Designing an antibody Fv against Pyrococcus abyssi QueD

The target is the putative 6-carboxy-5,6,7,8-tetrahydropterin synthase (QueD) of Pyrococcus abyssi.

Target sequence: MKRVVSIKRRIYWTKEFDSSHFLELEYESKCRRLHGHTYRVEVEIEGEPNEHGMIFDFNHLSELIKTLDHKVIVSEKWVRYEEGYVLIEKNDKLLKLPRSEVVVIDKPNVTAEYIAEWISERILENAGENVREIRVRVWEDPRSYAEITLTLKPQGS

Starting VH and VL, numbered sequentially along each chain: VH: QVQLVESGGGVVQPGRSLRLSCTASGFTFSNYRMHWVRQAPAKGLEWVATISYDGSNKQYADSVKGRFTFSRDNSQDTLYLQLNSLRPEDTAVYYCAKVYYSGEWYFDYWGQGTMVTVSS VL: AIRMTQSPSSFSASTGDRVTITCRASQGISSYVAWYQQKSGKAPKFLIYKASTLQSGVPSRFSGSGSGTDFTLTINSLQSEDFATYYCQQYYSYPLTFGQGTRVEIT

The predicted pose of the binder on its target:
Amino acid sequence: MKRVVSIKRRIYWTKEFDSSHFLELEYESKCRRLHGHTYRVEVEIEGEPNEHGMIFDFNHLSELIKTLDHKVIVSEKWVRYEEGYVLIEKNDKLLKLPRSEVVVIDKPNVTAEYIAEWISERILENAGENVREIRVRVWEDPRSYAEITLTLKPQGS
Amino acid sequence: QVQLVESGGGVVQPGRSLRLSCTASGFTFSNYRMHWVRQAPAKGLEWVATISYDGSNKQYADSVKGRFTFSRDNSQDTLYLQLNSLRPEDTAVYYCAKVYYSGEWYFDYWGQGTMVTVSS
Amino acid sequence: AIRMTQSPSSFSASTGDRVTITCRASQGISSYVAWYQQKSGKAPKFLIYKASTLQSGVPSRFSGSGSGTDFTLTINSLQSEDFATYYCQQYYSYPLTFGQGTRVEIT
């Protein structure tokens, strides 16, 4: 009789990145102004080792977060494009920035919740059938975070 | 695993209409900008149209403006391309394609395509 | 619209050969170039973005280079599965445009 009933395996990874953003809010708030954070992202992935013995390749996580680092993060709803530039118009701002300096996310706002969701989607896109759960936390400061957990259905449902 | 499956192609006479569909799976469809790209027989690739994640922003190639309408139903994970006033030069395989995200307009996943033939 | 011109239009090669395909843009497009491989009767397969960055899972024998107007795709030591048509694509501005394709054929 085996003593072990099941094995659950999880990996953990974390990195900081520096980005600027602002929020679309119907009320007055300093968060409506362009400002920056040193974000910290934490990633947990549960699953089984793939053919290479990994649940998920940490290098893919590093490359993903690198795309956010030292960038201005904006909503797709606020932008227009002009030959190599992003024009950002919202909250009485008009910014024209080189496209390489901006990350345009497919979310209606740039909250920690939406940044976490955006990251989790990029992770999911590169996750094999061996992955069962993806958890992403995004810290805006040392005291507060937003968390997204994706629980993946077994194949064939 | 990302999958895109097009349907609705066929043979039609000039001036007629068709509606193409693309069903998506393996990713959170409602969070991604989507595109149509076509390829005439034995020819290269031509970008046709784009639609934002929520359907609120659309752009079209000049060759199809005013005749084609792109839409999406995020509750069904489905794209639609309404092809009106079809011309012989619209004859092509039509692919739906996904970008990595709105800021990067390269197509990391493509469907298998659906053939549209416009001939007398 | 930005015109992308590929050369050569076709190329005969043997396995083990080094193949170079060029793509020229009608204006400066920085490094906003992607490359695709398409086999007969199949959808295009994504290979390279930002002119030189390989997509995950693409064999290291593929490489891309260039900035501005002149871009190249290189296949070091061609394999039997690499015989296909290759397209460059600019994503600097709408409308998005592709090169006319380069067919790599077996000798």

Every structure and outcome here comes from computational prediction, not measurement.

What happens with VH Trp105→Asp in CDR-H3? Predicted affinity decreases sharply, and the starting design remains the running best. The tryptophan lies against target Tyr81 and Arg99, whereas the mutant cannot be placed reliably on the target. Aspartate might seem a good partner for arginine, but its charge probably cannot replace a broad aromatic face.

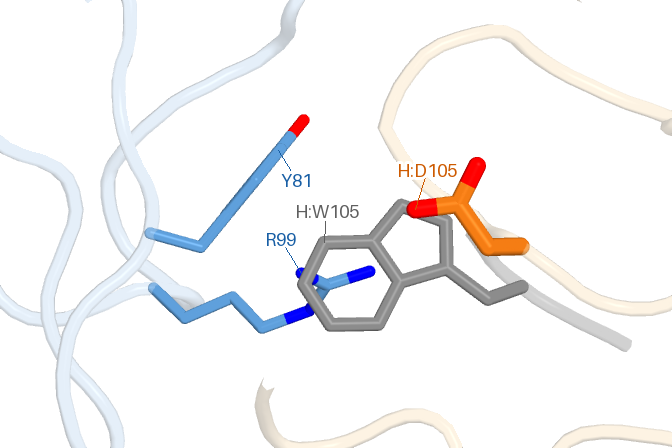
VH Trp105→Asp, with the old side chain in gray, the new one in orange, and target Tyr81 and Arg99 in blue. These views use one predicted model apiece and draw its polar contacts as dashes; the text counts only contacts that most of the models share.

How do VH Ser30→Thr and Asn31→Ser fare in CDR-H1? The pair is predicted to improve binding and becomes the running best. VH position 30 has no stable contact either way. VH Ser31 keeps the asparagine's hydrogen bonds to target Lys107 and Glu121 without pressing against the glutamate. The shorter side chain may fit more easily, though neither substitution is tested alone.

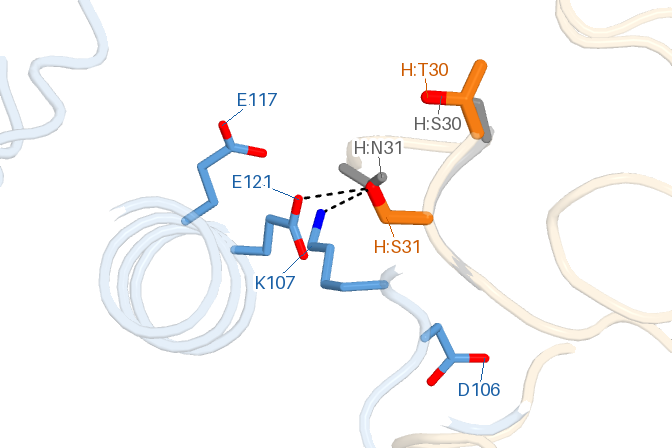
VH Asn31→Ser and Ser30→Thr, with target Asp106, Lys107, Glu117 and Glu121.

What if VH Thr30→Ser is combined with VH Glu104→Thr in CDR-H3? This mutant is predicted to bind more weakly and is dropped. VH Glu104 only grazes target Arg99, while its replacement and VH position 30 make no lasting contact. Losing a negative charge near the arginine may matter, but the contacts explain little.

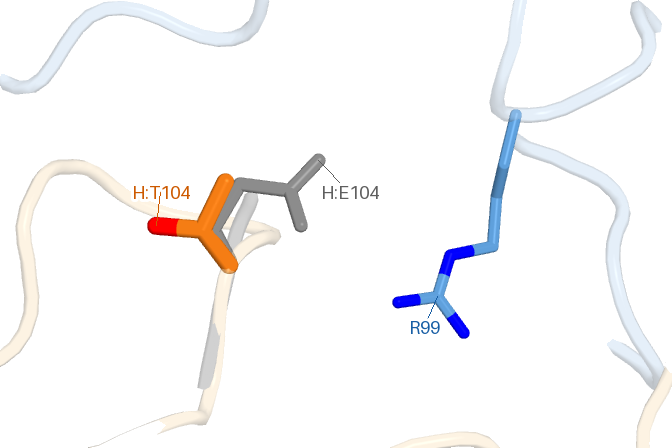
VH Glu104→Thr, with target Arg99.

And VH Thr30→Ser with VL Tyr94→Trp in CDR-L3? The combination is predicted to be neutral, so the running best stands. Neither position engages the target steadily, before or after. Elsewhere, VH Ser102 rearranges its hydrogen bonds, and VH Gly103 loses its backbone bond to target Arg99.

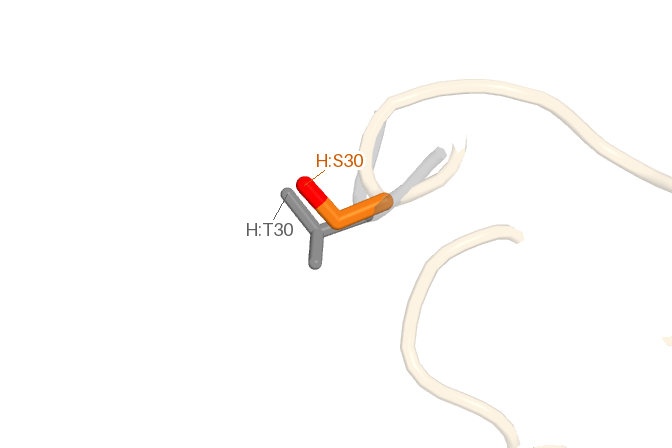
VH Thr30→Ser, with no target residue near enough to draw.

What does VH Thr30→Ser do alongside VH Ser56→Asp in CDR-H2? Predicted affinity increases slightly. A hydrogen bond from VH position 56 to target Lys77 becomes a salt bridge, a plausible source of the gain, although VH Arg33 loses a backbone bond to target Asp106. This new running best carries VH Ser31 and Asp56, with the original Ser30 restored.

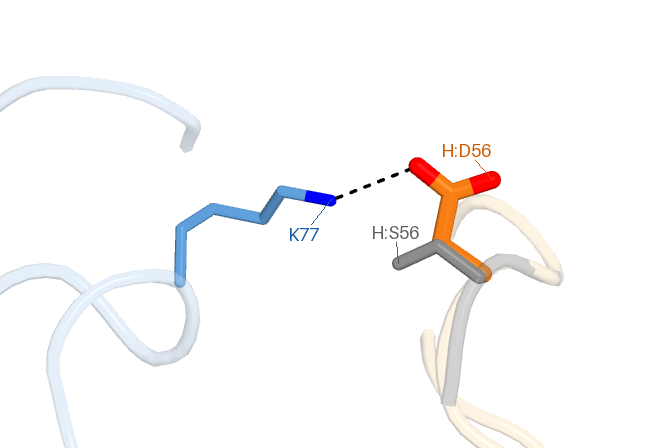
VH Ser56→Asp, with target Lys77.

How does VH Tyr32→Phe in CDR-H1 fare with VH Asp56→Ser? Predicted affinity is about unchanged, and neither is kept. Phenylalanine still rests against target Glu121 and Arg122 but, lacking the hydroxyl, loses hydrogen bonds to target Glu125 and the Glu121 backbone. VH Ser56 returns to hydrogen bonding with target Lys77. VH Lys98 and Tyr109 settle against target Glu125, which may compensate.

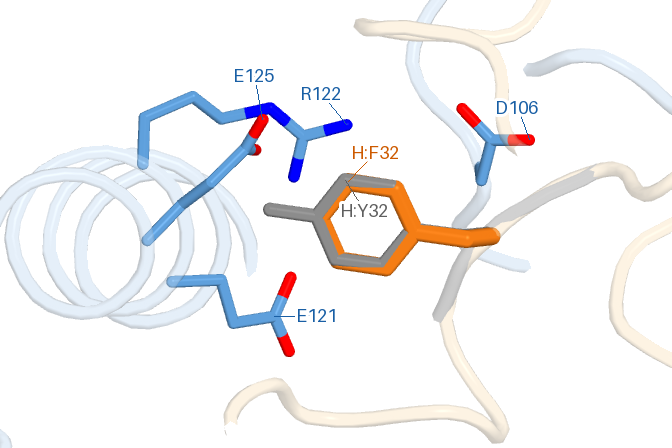
VH Tyr32→Phe, with target Asp106, Glu121, Arg122 and Glu125.

What about VH Thr50→Tyr and Asp56→Ser, both in CDR-H2? They are predicted to impair binding and are discarded. The threonine has no stable contact, and the tyrosine merely brushes target Tyr81. VH positions 54 and 56 both lose their salt bridges to target Lys77, so the added bulk may disturb the loop while offering little in return.

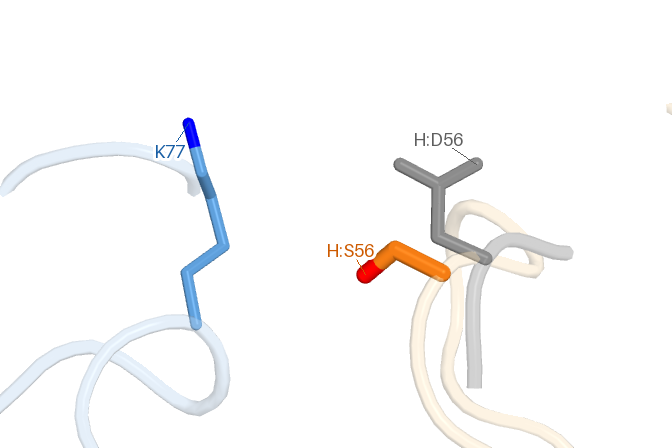
VH Asp56→Ser, with target Lys77.

What follows from VH Asp56→Ser with VH Gly103→Asp in CDR-H3? The mutant is predicted to bind about as well as the running best, which stays. VH Asp103 keeps the backbone bond to target Arg99, fits against target Tyr81 and Val104, and hydrogen bonds to the valine's backbone. VH Ser56, however, hardly reaches target Lys77, so gains and losses may cancel.

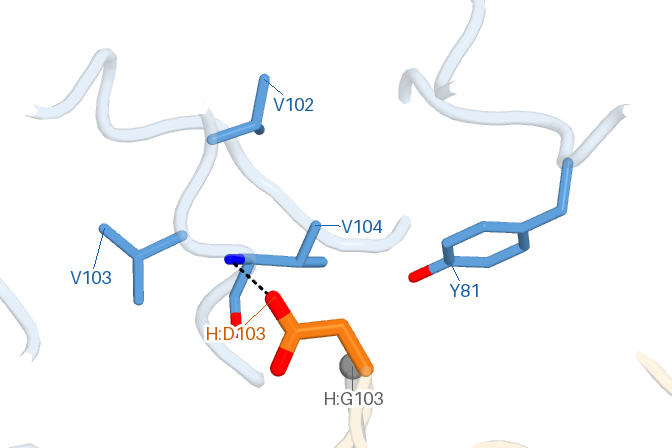
VH Gly103→Asp, with target Tyr81, Val102, Val103 and Val104.

How does the design respond to VH Tyr100→Trp and Gly103→Asn in CDR-H3? The pair is predicted to be neutral and is not adopted. The larger ring stays against target Arg122 but trades Glu125 for Leu64 and Thr67. The asparagine retains the backbone bond to target Arg99, meets target Tyr81 and Val104, and bonds to the target backbone at Val102 and Val104. Extra contacts alone do not guarantee a better prediction.

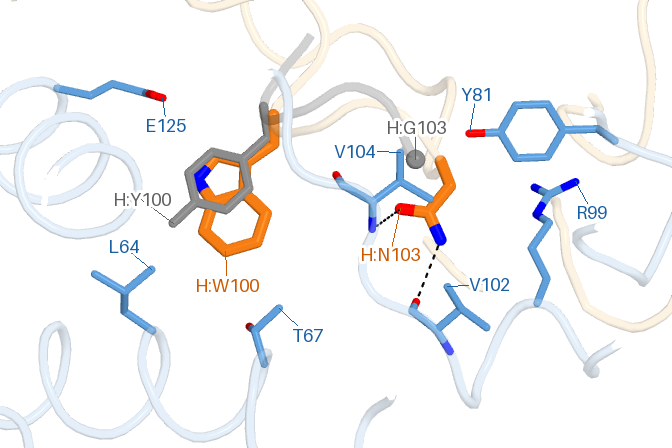
VH Tyr100→Trp and Gly103→Asn, with target Leu64, Thr67, Tyr81, Arg99, Val102, Val104 and Glu125.

What is the effect of VH Tyr53→Trp and Asp56→Ser in CDR-H2? Predicted binding stays about level, leaving the running best in place. Like tyrosine, tryptophan covers target Glu76, Lys77, Asp106 and Lys107, and it adds contact with Pro108 and a hydrogen bond to Glu76. Meanwhile, the salt bridge from VH position 56 to target Lys77 gives way to a hydrogen bond. Either ring appears acceptable.

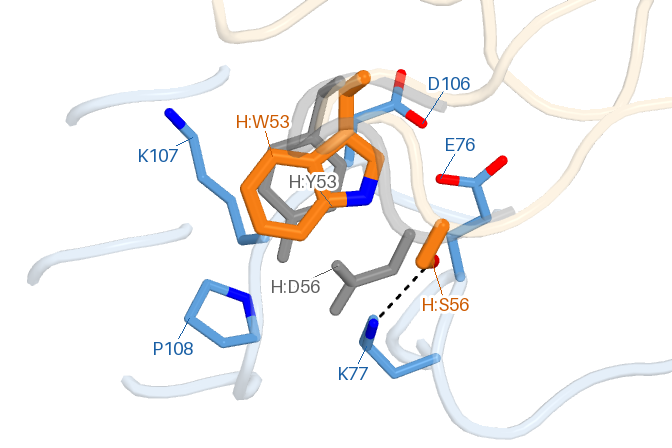
VH Tyr53→Trp and Asp56→Ser, with target Glu76, Lys77, Asp106, Lys107 and Pro108.

What if VH Asn57→Lys in CDR-H2 accompanies VH Gly103→Asn? This mutant is predicted to bind slightly more tightly, and both substitutions enter the running best. Where VH Asn57 has no lasting contact, lysine forms a salt bridge with target Glu76 and bonds to the target backbone at Glu76 and Val79. VH Asn103 again reaches target Tyr81, Val102 and Val104. The lysine's length and charge seem well suited here, but its share of the gain is not isolated.

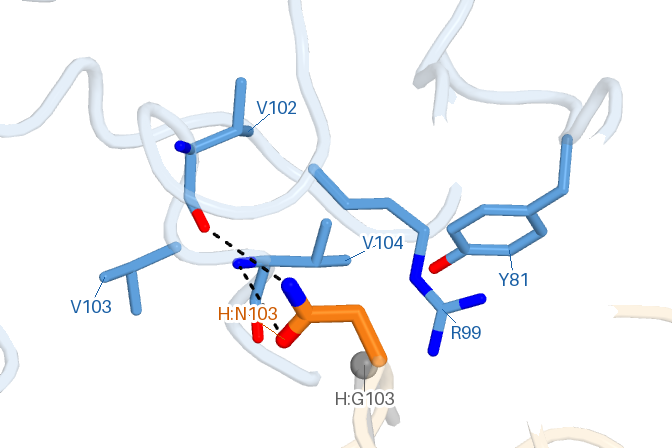
VH Gly103→Asn, with target Tyr81, Arg99, Val102, Val103 and Val104.

How do VH Arg33→Ile in CDR-H1 and VH Lys98→Tyr in CDR-H3 fare? Together they are predicted to be strongly deleterious, and they are dropped. In the running best, VH Arg33 forms a salt bridge with target Glu76, and VH Lys98 with target Glu125. The mutant's placement is too uncertain to interpret. Losing these charge pairs is a likely cause, though either substitution could dominate.

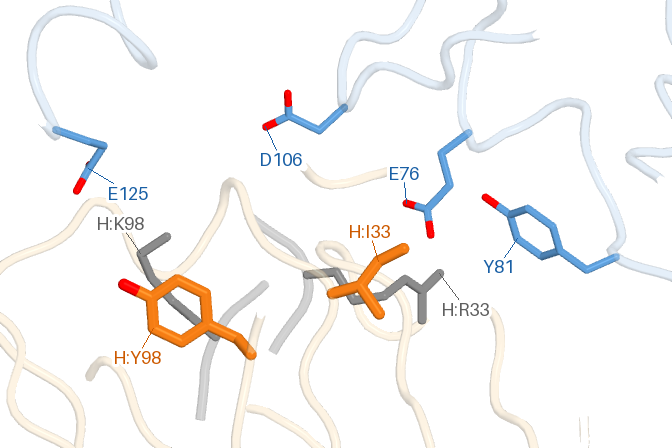
VH Arg33→Ile and Lys98→Tyr, with target Glu76, Tyr81, Asp106 and Glu125.

What comes of combining VH Asp56→Ser and Tyr100→Trp with VL Ser31→Asp in CDR-L1? The trio is predicted to be neutral, and the running best is unchanged. Tryptophan gives up the tyrosine's hydrogen bonds to target His60 and Asn126 and its contact with Glu125, but stays against Arg122 and gains Leu64, Thr67 and Trp118. VH position 56 loses its salt bridge to target Lys77, and VL position 31 has no stable contact in either form. Broader packing may offset the lost polar bonds.

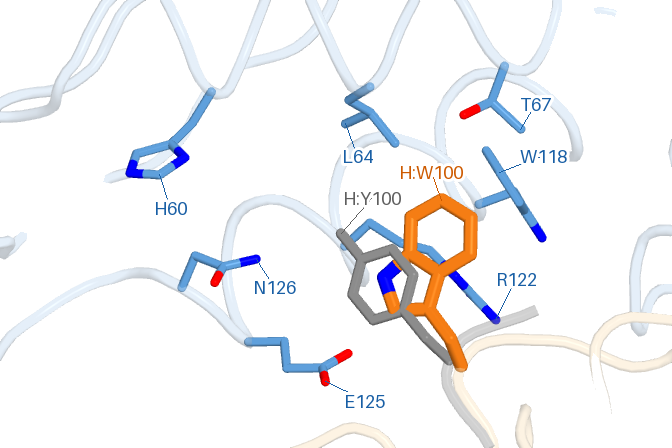
VH Tyr100→Trp, with target His60, Leu64, Thr67, Trp118, Arg122, Glu125 and Asn126.

What does VH Asp54→Trp do in CDR-H2? It is predicted to impair binding greatly and is not kept. The aspartate forms a salt bridge with target Lys77, despite the like charge of nearby target Glu76. Tryptophan instead spreads over target Lys77, Asp106, Lys107 and Pro108. The Fv shifts, breaking hydrogen bonds from VH Ser31 to target Lys107 and from VH Tyr32 to the target Glu121 backbone. Both lost charge and added bulk may contribute.

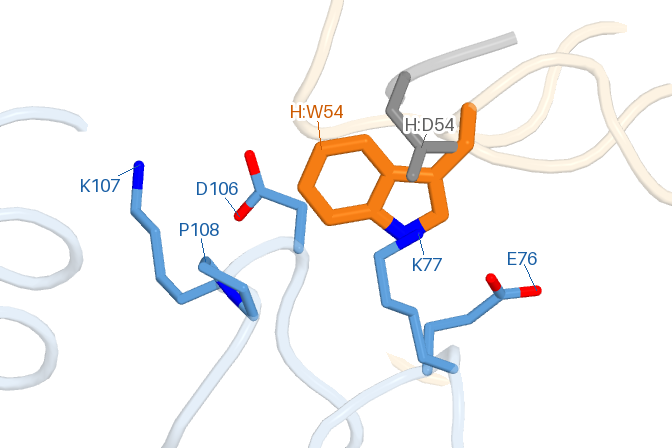
VH Asp54→Trp, with target Glu76, Lys77, Asp106, Lys107 and Pro108.

The best design overall carries VH Asn31→Ser, Ser56→Asp, Asn57→Lys and Gly103→Asn, with VL unchanged. It is predicted to bind far more tightly than the starting design, and its interface is modelled with confidence.

Final VH and VL: VH: QVQLVESGGGVVQPGRSLRLSCTASGFTFSSYRMHWVRQAPAKGLEWVATISYDGDKKQYADSVKGRFTFSRDNSQDTLYLQLNSLRPEDTAVYYCAKVYYSNEWYFDYWGQGTMVTVSS VL: AIRMTQSPSSFSASTGDRVTITCRASQGISSYVAWYQQKSGKAPKFLIYKASTLQSGVPSRFSGSGSGTDFTLTINSLQSEDFATYYCQQYYSYPLTFGQGTRVEIT

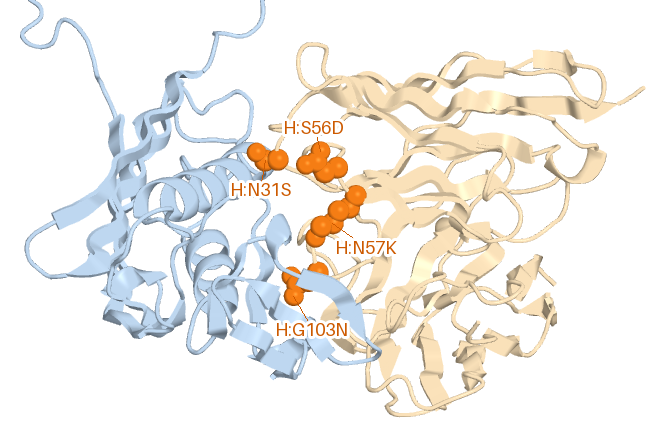
The whole final complex, with the target in pale blue, the Fv in pale orange, and the side chains that differ from the start as orange spheres.

Against this target, the predictions favor matched charges: VH Arg33 and Lys57 for target Glu76, VH Asp54 and Asp56 for target Lys77, and VH Lys98 for target Glu125. They also favor the aromatic face of VH Trp105 against target Tyr81 and Arg99, an arginine that the untested VL Tyr32, Tyr91 and Tyr92 also engage. A small polar residue appears to suit VH position 31, and asparagine at VH position 103 can bond to the target backbone. Tyrosine and tryptophan both seem tolerated at VH positions 53 and 100.

The predictions argue most strongly against aspartate at VH position 105, tryptophan at VH position 54, and removing the positive charges at VH positions 33 and 98 together. With less certainty, since each change comes in a pair, they also favor keeping VH Glu104 and avoiding a bulky ring at VH position 50.